# Swaps in an antibody Fv against an XRE-family helix-turn-helix domain

The target is the helix-turn-helix domain of a bacterial XRE-family DNA-binding transcriptional regulator: MDDIALYEAAKAADDGNRIPAEVLYATLDGAHRIKAWRNYRKLTLQALADSAGISKAFLSQIENGKRTGTIAVLSALARALDVPVDLLAE

The starting Fv, numbered sequentially along each chain, is: VH: EVQLVESGGGLVQPDGSLRLSCAVSGYSITSGYNHNWIRQAPGKGLEWVASVASLGSTFYNPSVKGRITISRDDSKNTFYLQMNSLRAEDTAVYYCARWVNIGRGSLLDVWGQGTLVTVSS VL: DIQLTQSPSSLSASVGDRVTITCRASQSLSYDGIDYLNWYQQKPGKAPKLLIYAASSLQSGVPSRFSGSGSGTDFTLTISSLQPEDFATYYCQQDYDFPRTFGQGTKVEIK

Here is the predicted structure of the unmutated complex.
């Protein structure tokens, strides 16, 4: 199944959908899942960091895979991105 | 004018409970600001206690986790510190403060006057 | 946790003196050219007041005799000509990581 067909299948399967096609494709292309969700929500790094109550430096380290967030941090990011926290956990 | 005003301090017995309030005026606590409690034991330095983010997520200093809860009431534009199982080492002036990201850094820009909590032995 | 160590713990100085206070972090506080290190002033019986943010940026309303410098792990607060109202305790604070932490403070007293 090519990438376009996978993308269209994911969009067509939106039944209370867990992961949007844009997020899925970004992660398949190597983006960190938090960055992929942030881009999907059209949030800047600054805006997400503000909403989650963490510094921009700390969020950047998480998005670049240099740090794994604690459960408290991941929960804050999940709330700010409006997604279930299990979609951000690895 | 932006103001943070703490209240609810006082004398409390060991193992007792106390709820501190920080009343905010001049802006809405839901408008993208994060709020903190910082404490200072008599003659000692400053210690960060807890934060609540603008969307409600909470963070705690490990030294107080399990005994202290930060919360807020958006309708009263007030945030709180619930302190349980109080010990002598919790005796301090408790400040509330606003945290901001400003693009070129992040900082605690506005502080309340503080409220004293004394845990008698 | 990021530990901040201030030096000295206290000092005595005269009005007009140049005062320097250092703060050393247990790890770098730099991200994208910004150092997440702030300085606060606290007078007895009063709340802390922000002086310097991002290592070197002066907060609005703070006299220009206050300056901050340094990057990475080593930072300095300088008062170029000490005034009577500057006798206080000074704290550095990092906002790079959780938990947010403060230095132990430096008390500046009149000689």
């Amino acid at each position: 199944m090519d990438d376009i067909a996978l993308y269209e299948a994911a969009k067509a399967a939106d039944d209370g959908n867990r992961i949007p096609a844009e997020v899925l494709y970004a992660t398949l292309d190597g983006a960190h899942r938090i960055k992929a969700w942030r881009n999907y929500r059209k949030l800047t790094l600054q805006a997400l960091a503000d909403s989650a109550g963490i510094s921009k430096a700390f969020l950047s380290q998480i998005e670049n895979g240099k740090r794994t967030g604690t459960i408290a941090v991941l929960s804050a990011l999940a709330r700010a991105l409006d997604v279930p926290v299990d979609l951000l956990a690895e | 004018e932006v103001q943070l005003v703490e209240s609810g301090g006082g004398l409390v017995q060991p193992d007792g409970s106390l709820r501190l309030s920080c009343a905010v005026s001049g802006y809405s606590i839901t408008s993208g600001y994060n709020h903190n409690w910082i404490r200072q034991a008599p003659g000692k330095g400053l210690e960060w206690v807890a934060s609540v983010a603008s969307l409600g997520s909470t963070f705690y200093n490990p030294s107080v986790k399990g005994r202290i809860t930060i919360s807020r009431d958006d309708s009263k534009n007030t945030f709180y510190l619930q302190m349980n199982s109080l010990r002598a080492e919790d005796t301090a002036v408790y400040y509330c403060a606003r945290w901001v990201n400003i693009g070129r850094g992040s900082l605690l820009d506005v502080w309340g006057q503080g409220t004293l909590v004394t845990v008698s032995s | 946790d990021i530990q901040l160590t201030q030096s000295p713990s206290s000092l005595s100085a005269s009005v007009g003196d140049r005062v320097t206070i250092t703060c050393r972090a247990s790890q770098s506080l730099s991200y994208d050219g910004i150092d997440y290190l702030n300085w606060y002033q606290q007078k007895p019986g009063k709340a802390p007041k922000l002086l310097i943010y991002a290592a070197s940026s002066l907060q609005s309303g703070v006299p220009s005799r206050f300056s901050g410098s340094g990057s990475g792990t080593d930072f300095t607060l300088t008062i170029s000509s000490l005034q009577p109202e500057d006798f206080a305790t000074y704290y550095c604070q990092q906002d790079y990581d959780f938990p947010r932490t403060f230095g132990q403070g430096t008390k500046v007293e009149i000689k």

All structures and outcomes here are computed predictions, and none comes from an experiment.

## Step 1: light F98K

Would dropping light F98K from the panel mean missing a better binder? No, predicted binding declines sharply. Light F98 in CDR-L3 rests against target I54 and F58, and with lysine no reliable complex emerges. A charged side chain probably suits this hydrophobic patch poorly.

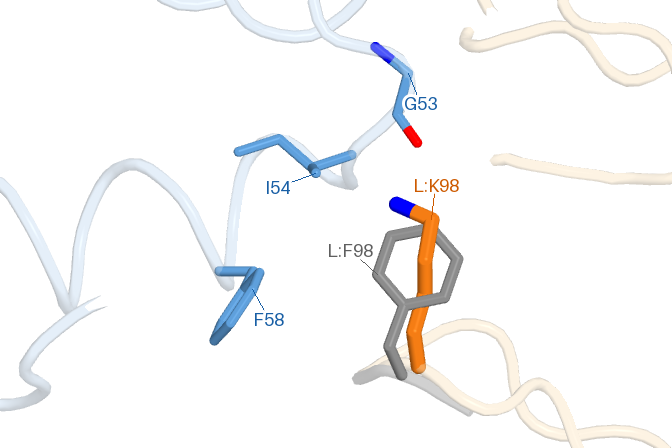
Light F98K laid onto the earlier pose near target G53, I54 and F58, with the old side chain gray, the new one orange and target residues blue. The close-ups each come from a single predicted structure, whose polar contacts are dashed; the text follows the consensus of the predictions, so the two can differ.

## Step 2: light Y96A

Does light Y96A compromise recognition of the target? No, predicted recognition improves, and the swap joins the parent sequence. The CDR-L3 tyrosine touches target A57 and Q61 and hydrogen-bonds to Q61 and, through its backbone, S55. Alanine keeps only a backbone bond to Q61. Light Y31 shifts from target K56 and S60 to Q61, while heavy W99 gains target S55, so removing the ring may let other residues settle better.

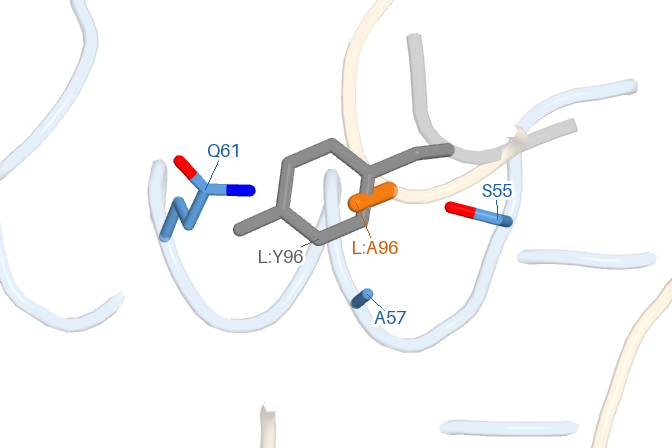
Light Y96A beside target S55, A57 and Q61.

## Step 3: heavy S57G and G103E, light Q27L and D97H

How do heavy S57G and G103E with light Q27L and D97H look for binding? Very poor; predicted binding deteriorates greatly, with no dependable pose. In the parent sequence, heavy S57 touches target A76, heavy G103 bonds to target K56 through its backbone, and light Q27 grazes target R67. Light D97 forms a salt bridge with R67 that histidine is unlikely to replace, but no single swap can be blamed.

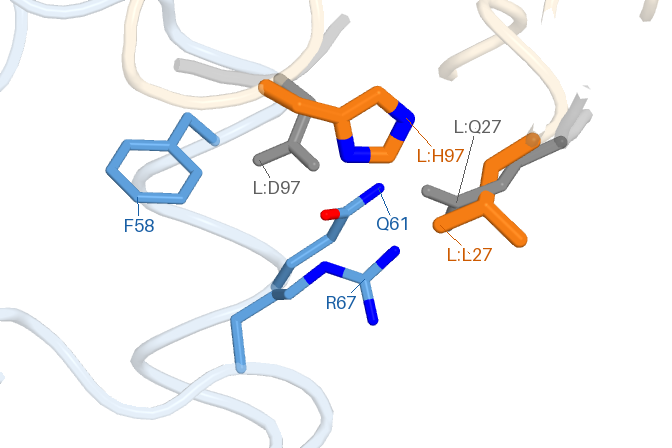
Light D97H and Q27L with target F58, Q61 and R67.

## Step 4: heavy S57G and N101H, light Y31W and D95A

Would skipping heavy S57G and N101H with light Y31W and D95A lose a better binder? No, predicted binding falls steeply and the pose becomes uncertain. Besides heavy S57 on target A76, these swaps alter three hydrogen-bonding residues: heavy N101 to target D50, light Y31 to target Q61, and the light D95 backbone to target S55. Their separate effects are unknown.

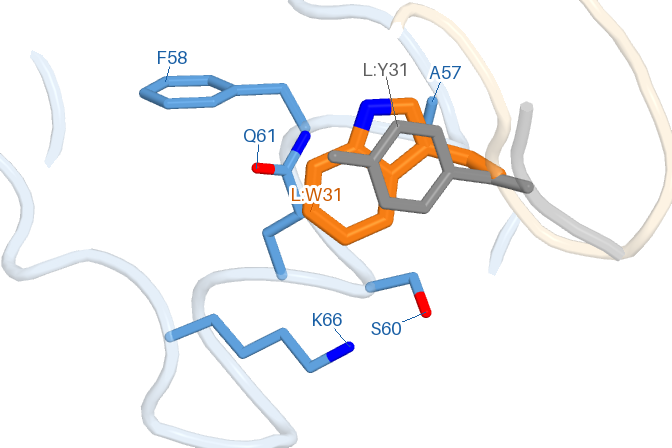
Light Y31W laid onto the earlier pose near target A57, F58, S60, Q61 and K66.

## Step 5: light D32S

Does light D32S compromise recognition? Yes, predicted recognition weakens. The CDR-L1 aspartate only brushes target S60, and serine makes no lasting contact. Farther away, heavy N34 loses its bond to the target D50 backbone, and heavy N101 gains contact with target Q46. The local contacts do not explain the decline.

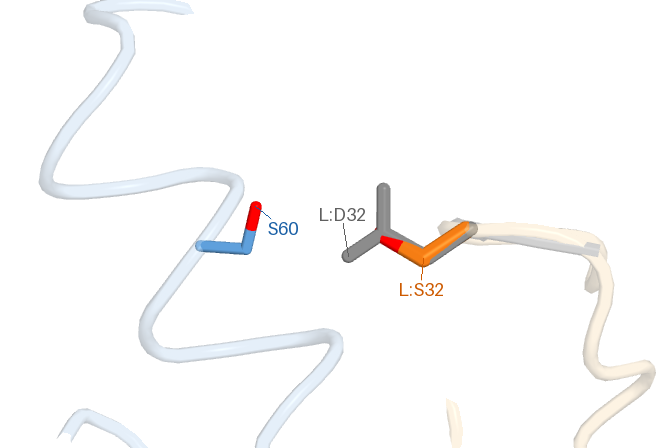
Light D32S near target S60.

## Step 6: heavy G103V, light Y31L, A96V and R100N

How does heavy G103V look alongside light Y31L, A96V and R100N? Poor; predicted binding is far weaker, and no trustworthy pose remains. All four original residues make hydrogen bonds: heavy G103 to target K56, light Y31 and A96 to target Q61, and light R100 to the target G53 backbone. Branched valines could strain the backbone-mediated bonds, though this step cannot isolate a cause.

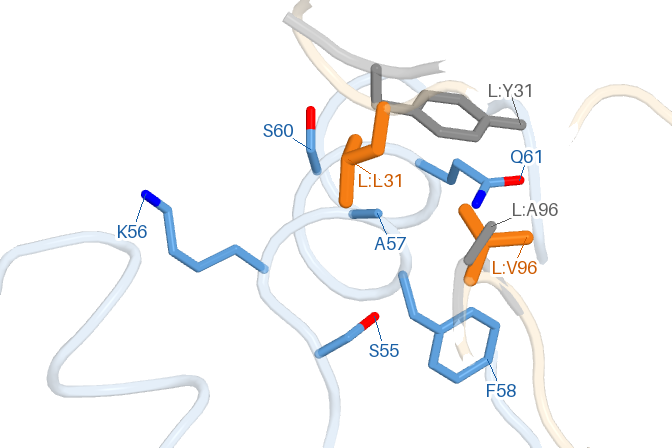
Light Y31L and A96V laid onto the earlier pose along target S55 through F58, S60 and Q61.

## Step 7: light A96L

Would leaving out light A96L mean missing a better binder? No, it is predicted to bind about the same, so alanine stays. Leucine gives up the backbone bond to target Q61 and merely skims the surface. Heavy G103 and light D95 lose their backbone bonds too, while light Y31 trades its bond to target Q61 for bonds to S60 and N64. These changes seem to cancel, so position 96 need not be tiny.

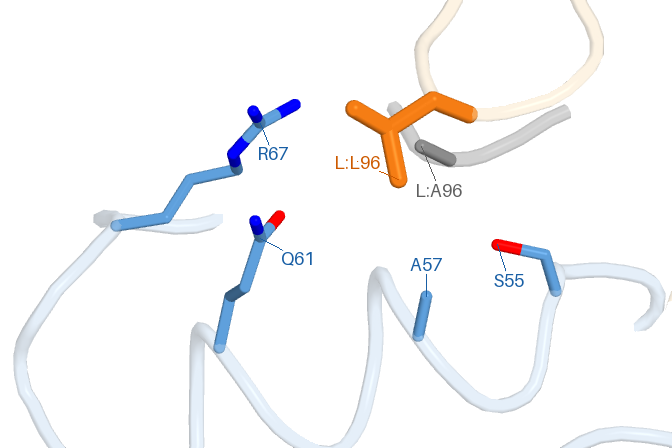
Light A96L near target S55, A57, Q61 and R67.

## Step 8: light Y36H

Does light Y36H compromise recognition? No, predicted recognition is essentially unaffected, and the parent sequence stands. Either CDR-L1 ring lies against target A57. New hydrogen bonds to target R67, S60 and the K56 backbone appear elsewhere, while light Y31 leaves target A57 and light R100 releases target G53. Tyrosine itself appears dispensable here.

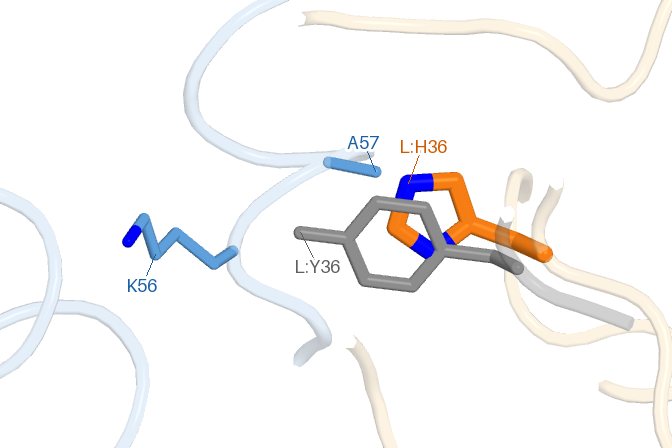
Light Y36H beside target K56 and A57.

## Step 9: heavy F59Y

How does heavy F59Y look for binding? Very poor; predicted binding drops steeply, leaving no credible pose. Heavy F59 in CDR-H2 nestles against target A72, V73 and A76 on a helix. Tyrosine adds only a hydroxyl, which probably lacks room or a hydrogen-bond partner among these nonpolar residues.

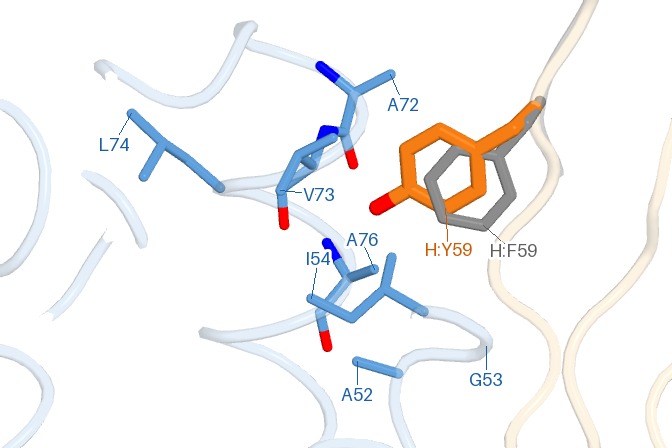
Heavy F59Y laid onto the earlier pose among target A52, G53, I54, A72, V73, L74 and A76.

## Step 10: heavy S54Y, T58A and N101Q, light A96L

Would discarding heavy S54Y, T58A and N101Q with light A96L forfeit a better binder? No, predicted binding is much worse, without a reliable complex. Heavy S54 grazes target D50 and S51, heavy T58 grazes target A72, and heavy N101 hydrogen-bonds to D50. Light A96L is neutral alone despite losing its bond to target Q61, so suspicion falls on the heavy swaps.

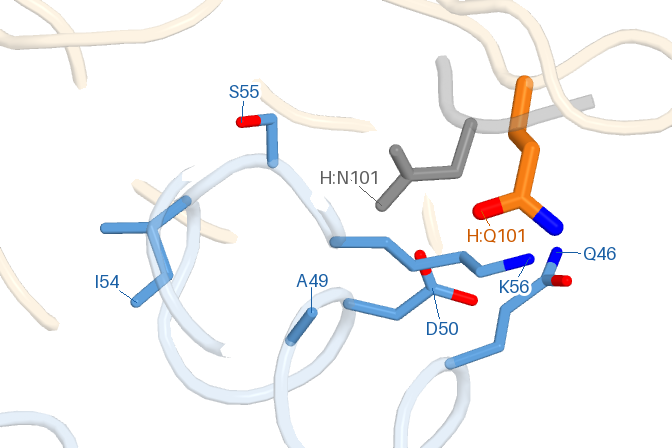
Heavy N101Q laid onto the earlier pose near target Q46, A49, D50 and I54 through K56.

## Step 11: heavy S57N and W99F, light Y31D and Y36N

Do heavy S57N and W99F with light Y31D and Y36N compromise recognition? No, predicted recognition improves, and all four enter the parent sequence. Light D31 loses the tyrosine's contact with target A57 and its bond to Q61, but still touches Q61, bonds to S60 and forms a salt bridge with K66. Heavy F99 retains target I54 and S55 but not G53, heavy N57 stays on target A76, and light N36 only brushes target A57. Heavy N101 also gains a bond to target Q46 and contact with S55. Smaller side chains and a complementary charge may help, but the credit belongs to the set.

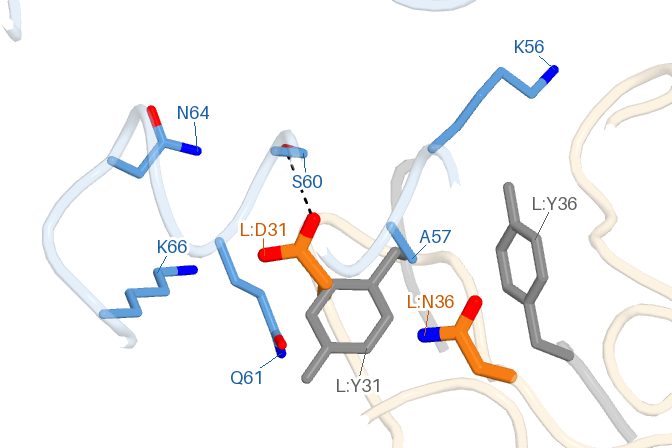
Light Y31D and Y36N near target K56, A57, S60, Q61, N64 and K66.

## Step 12: heavy N34T, S54V, F59I and I102P

How do heavy N34T, S54V, F59I and I102P look for binding? Poor; predicted binding deteriorates severely and the pose is unresolved. Heavy N34 bonds to the target D50 backbone, and heavy F59 covers target G53, A72 and V73. Heavy S54 is peripheral and I102 has no stable contact. Losing the ring or stiffening CDR-H3 with proline could each contribute.

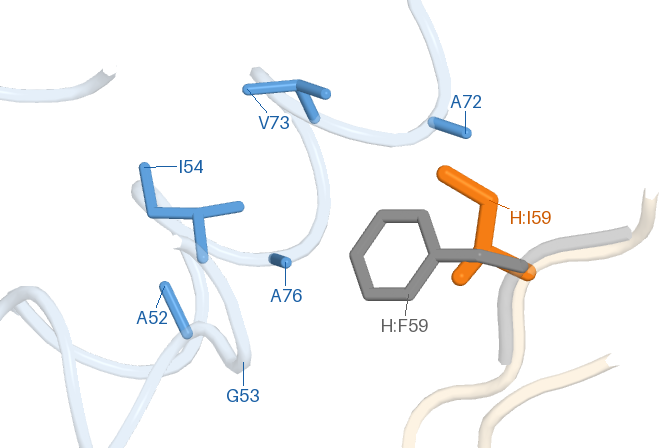
Heavy F59I laid onto the earlier pose among target A52, G53, I54, A72, V73 and A76.

## Step 13: heavy N57S, F99W and N101Q, light D31L

Would dropping heavy N57S, F99W and N101Q with light D31L mean missing a better binder? No, predicted binding declines sharply, and the Fv docks differently. Heavy residue 57 moves from target A76 toward D50, S51 and G53, and heavy residue 99 from target I54 and S55 to Q46. Heavy Q101 bonds to target T44 instead of Q46, D50, I54 and K56. Light L31 touches target K56 and A57 but cannot form the K66 salt bridge. Which swap drives the move is unclear.

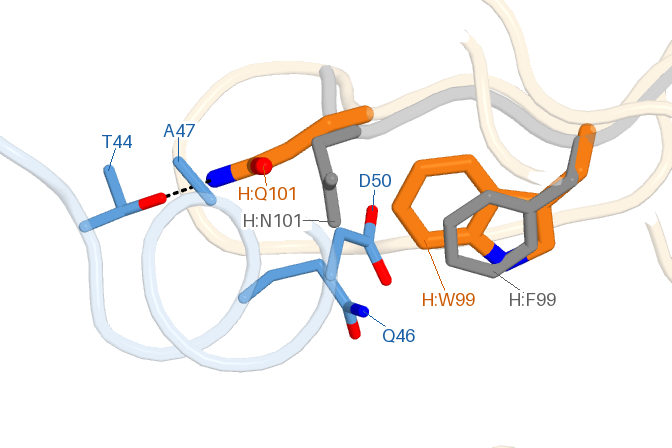
Heavy N101Q and F99W, with the old binder laid onto the new pose, near target T44, Q46, A47 and D50.

## Step 14: heavy N101Q

Does heavy N101Q alone compromise recognition? Yes, predicted recognition is badly compromised, with no convincing pose. Heavy N101 in CDR-H3 hydrogen-bonds to target Q46, D50 and the backbones of I54 and K56. Glutamine carries the same amide one carbon farther out, probably too far for this network. This swap may also account for much of the loss in steps 10 and 13.

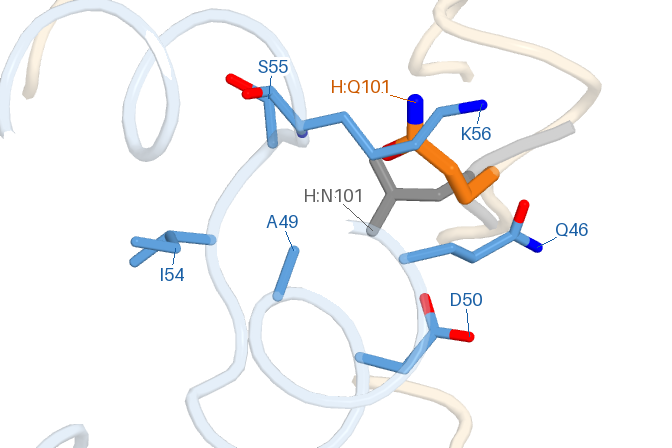
Heavy N101Q laid onto the earlier pose beside target Q46, A49, D50, I54, S55 and K56.

## Step 15: heavy G32R

How does heavy G32R look for binding? Very promising: predicted binding improves greatly, and the swap is kept. The CDR-H1 glycine hardly reaches target D50, whereas arginine lies against it and forms a salt bridge. Light A96 also regains its backbone bond to target Q61. The new charge pair is the likeliest explanation.

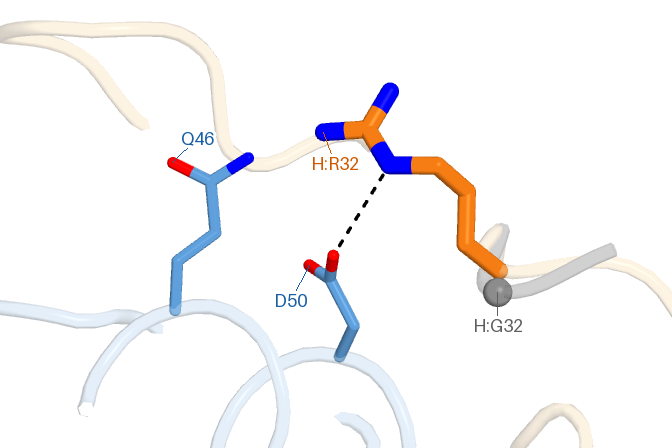
Heavy G32R near target Q46 and D50.

## The final design and what the target wants

The best design carries heavy G32R, S57N and W99F with light Y31D, Y36N and Y96A. It has a confidently modelled interface and is predicted to bind far better than the start.

Its sequence is: VH: EVQLVESGGGLVQPDGSLRLSCAVSGYSITSRYNHNWIRQAPGKGLEWVASVASLGNTFYNPSVKGRITISRDDSKNTFYLQMNSLRAEDTAVYYCARFVNIGRGSLLDVWGQGTLVTVSS VL: DIQLTQSPSSLSASVGDRVTITCRASQSLSDDGIDNLNWYQQKPGKAPKLLIYAASSLQSGVPSRFSGSGSGTDFTLTISSLQPEDFATYYCQQDADFPRTFGQGTKVEIK

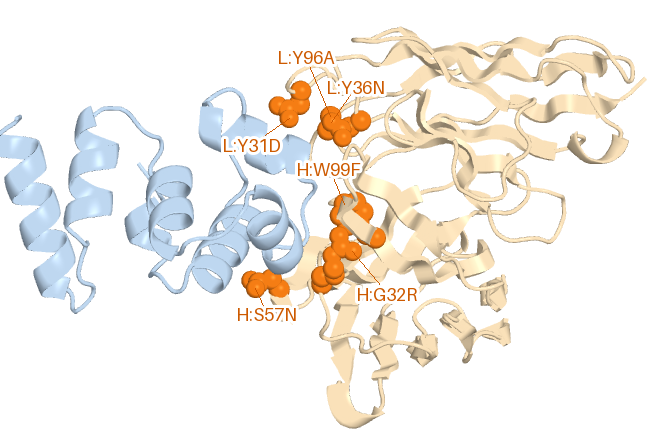
The final complex, with the target pale blue, the binder pale orange and side chains that differ from the start as orange spheres.

The predictions favor phenylalanine at heavy 59, against target A72, V73 and A76, and at light 98, against target F58 and V73. Around target D50 they favor arginine at heavy 32 and asparagine at heavy 101, whose short amide also reaches the target backbone at I54 and K56.

With less direct evidence, they favor aspartate at light 97 for target R67, aspartate at light 31 beside target S60, and phenylalanine at heavy 99 on target I54 and S55. Light 96 does better with alanine than tyrosine and also tolerates leucine.

The swaps predicted to be most harmful on their own put a charge at light 98, a hydroxyl on the heavy 59 ring or a longer amide at heavy 101. Replacing light D32 with serine is also best avoided, even though that residue scarcely meets the target.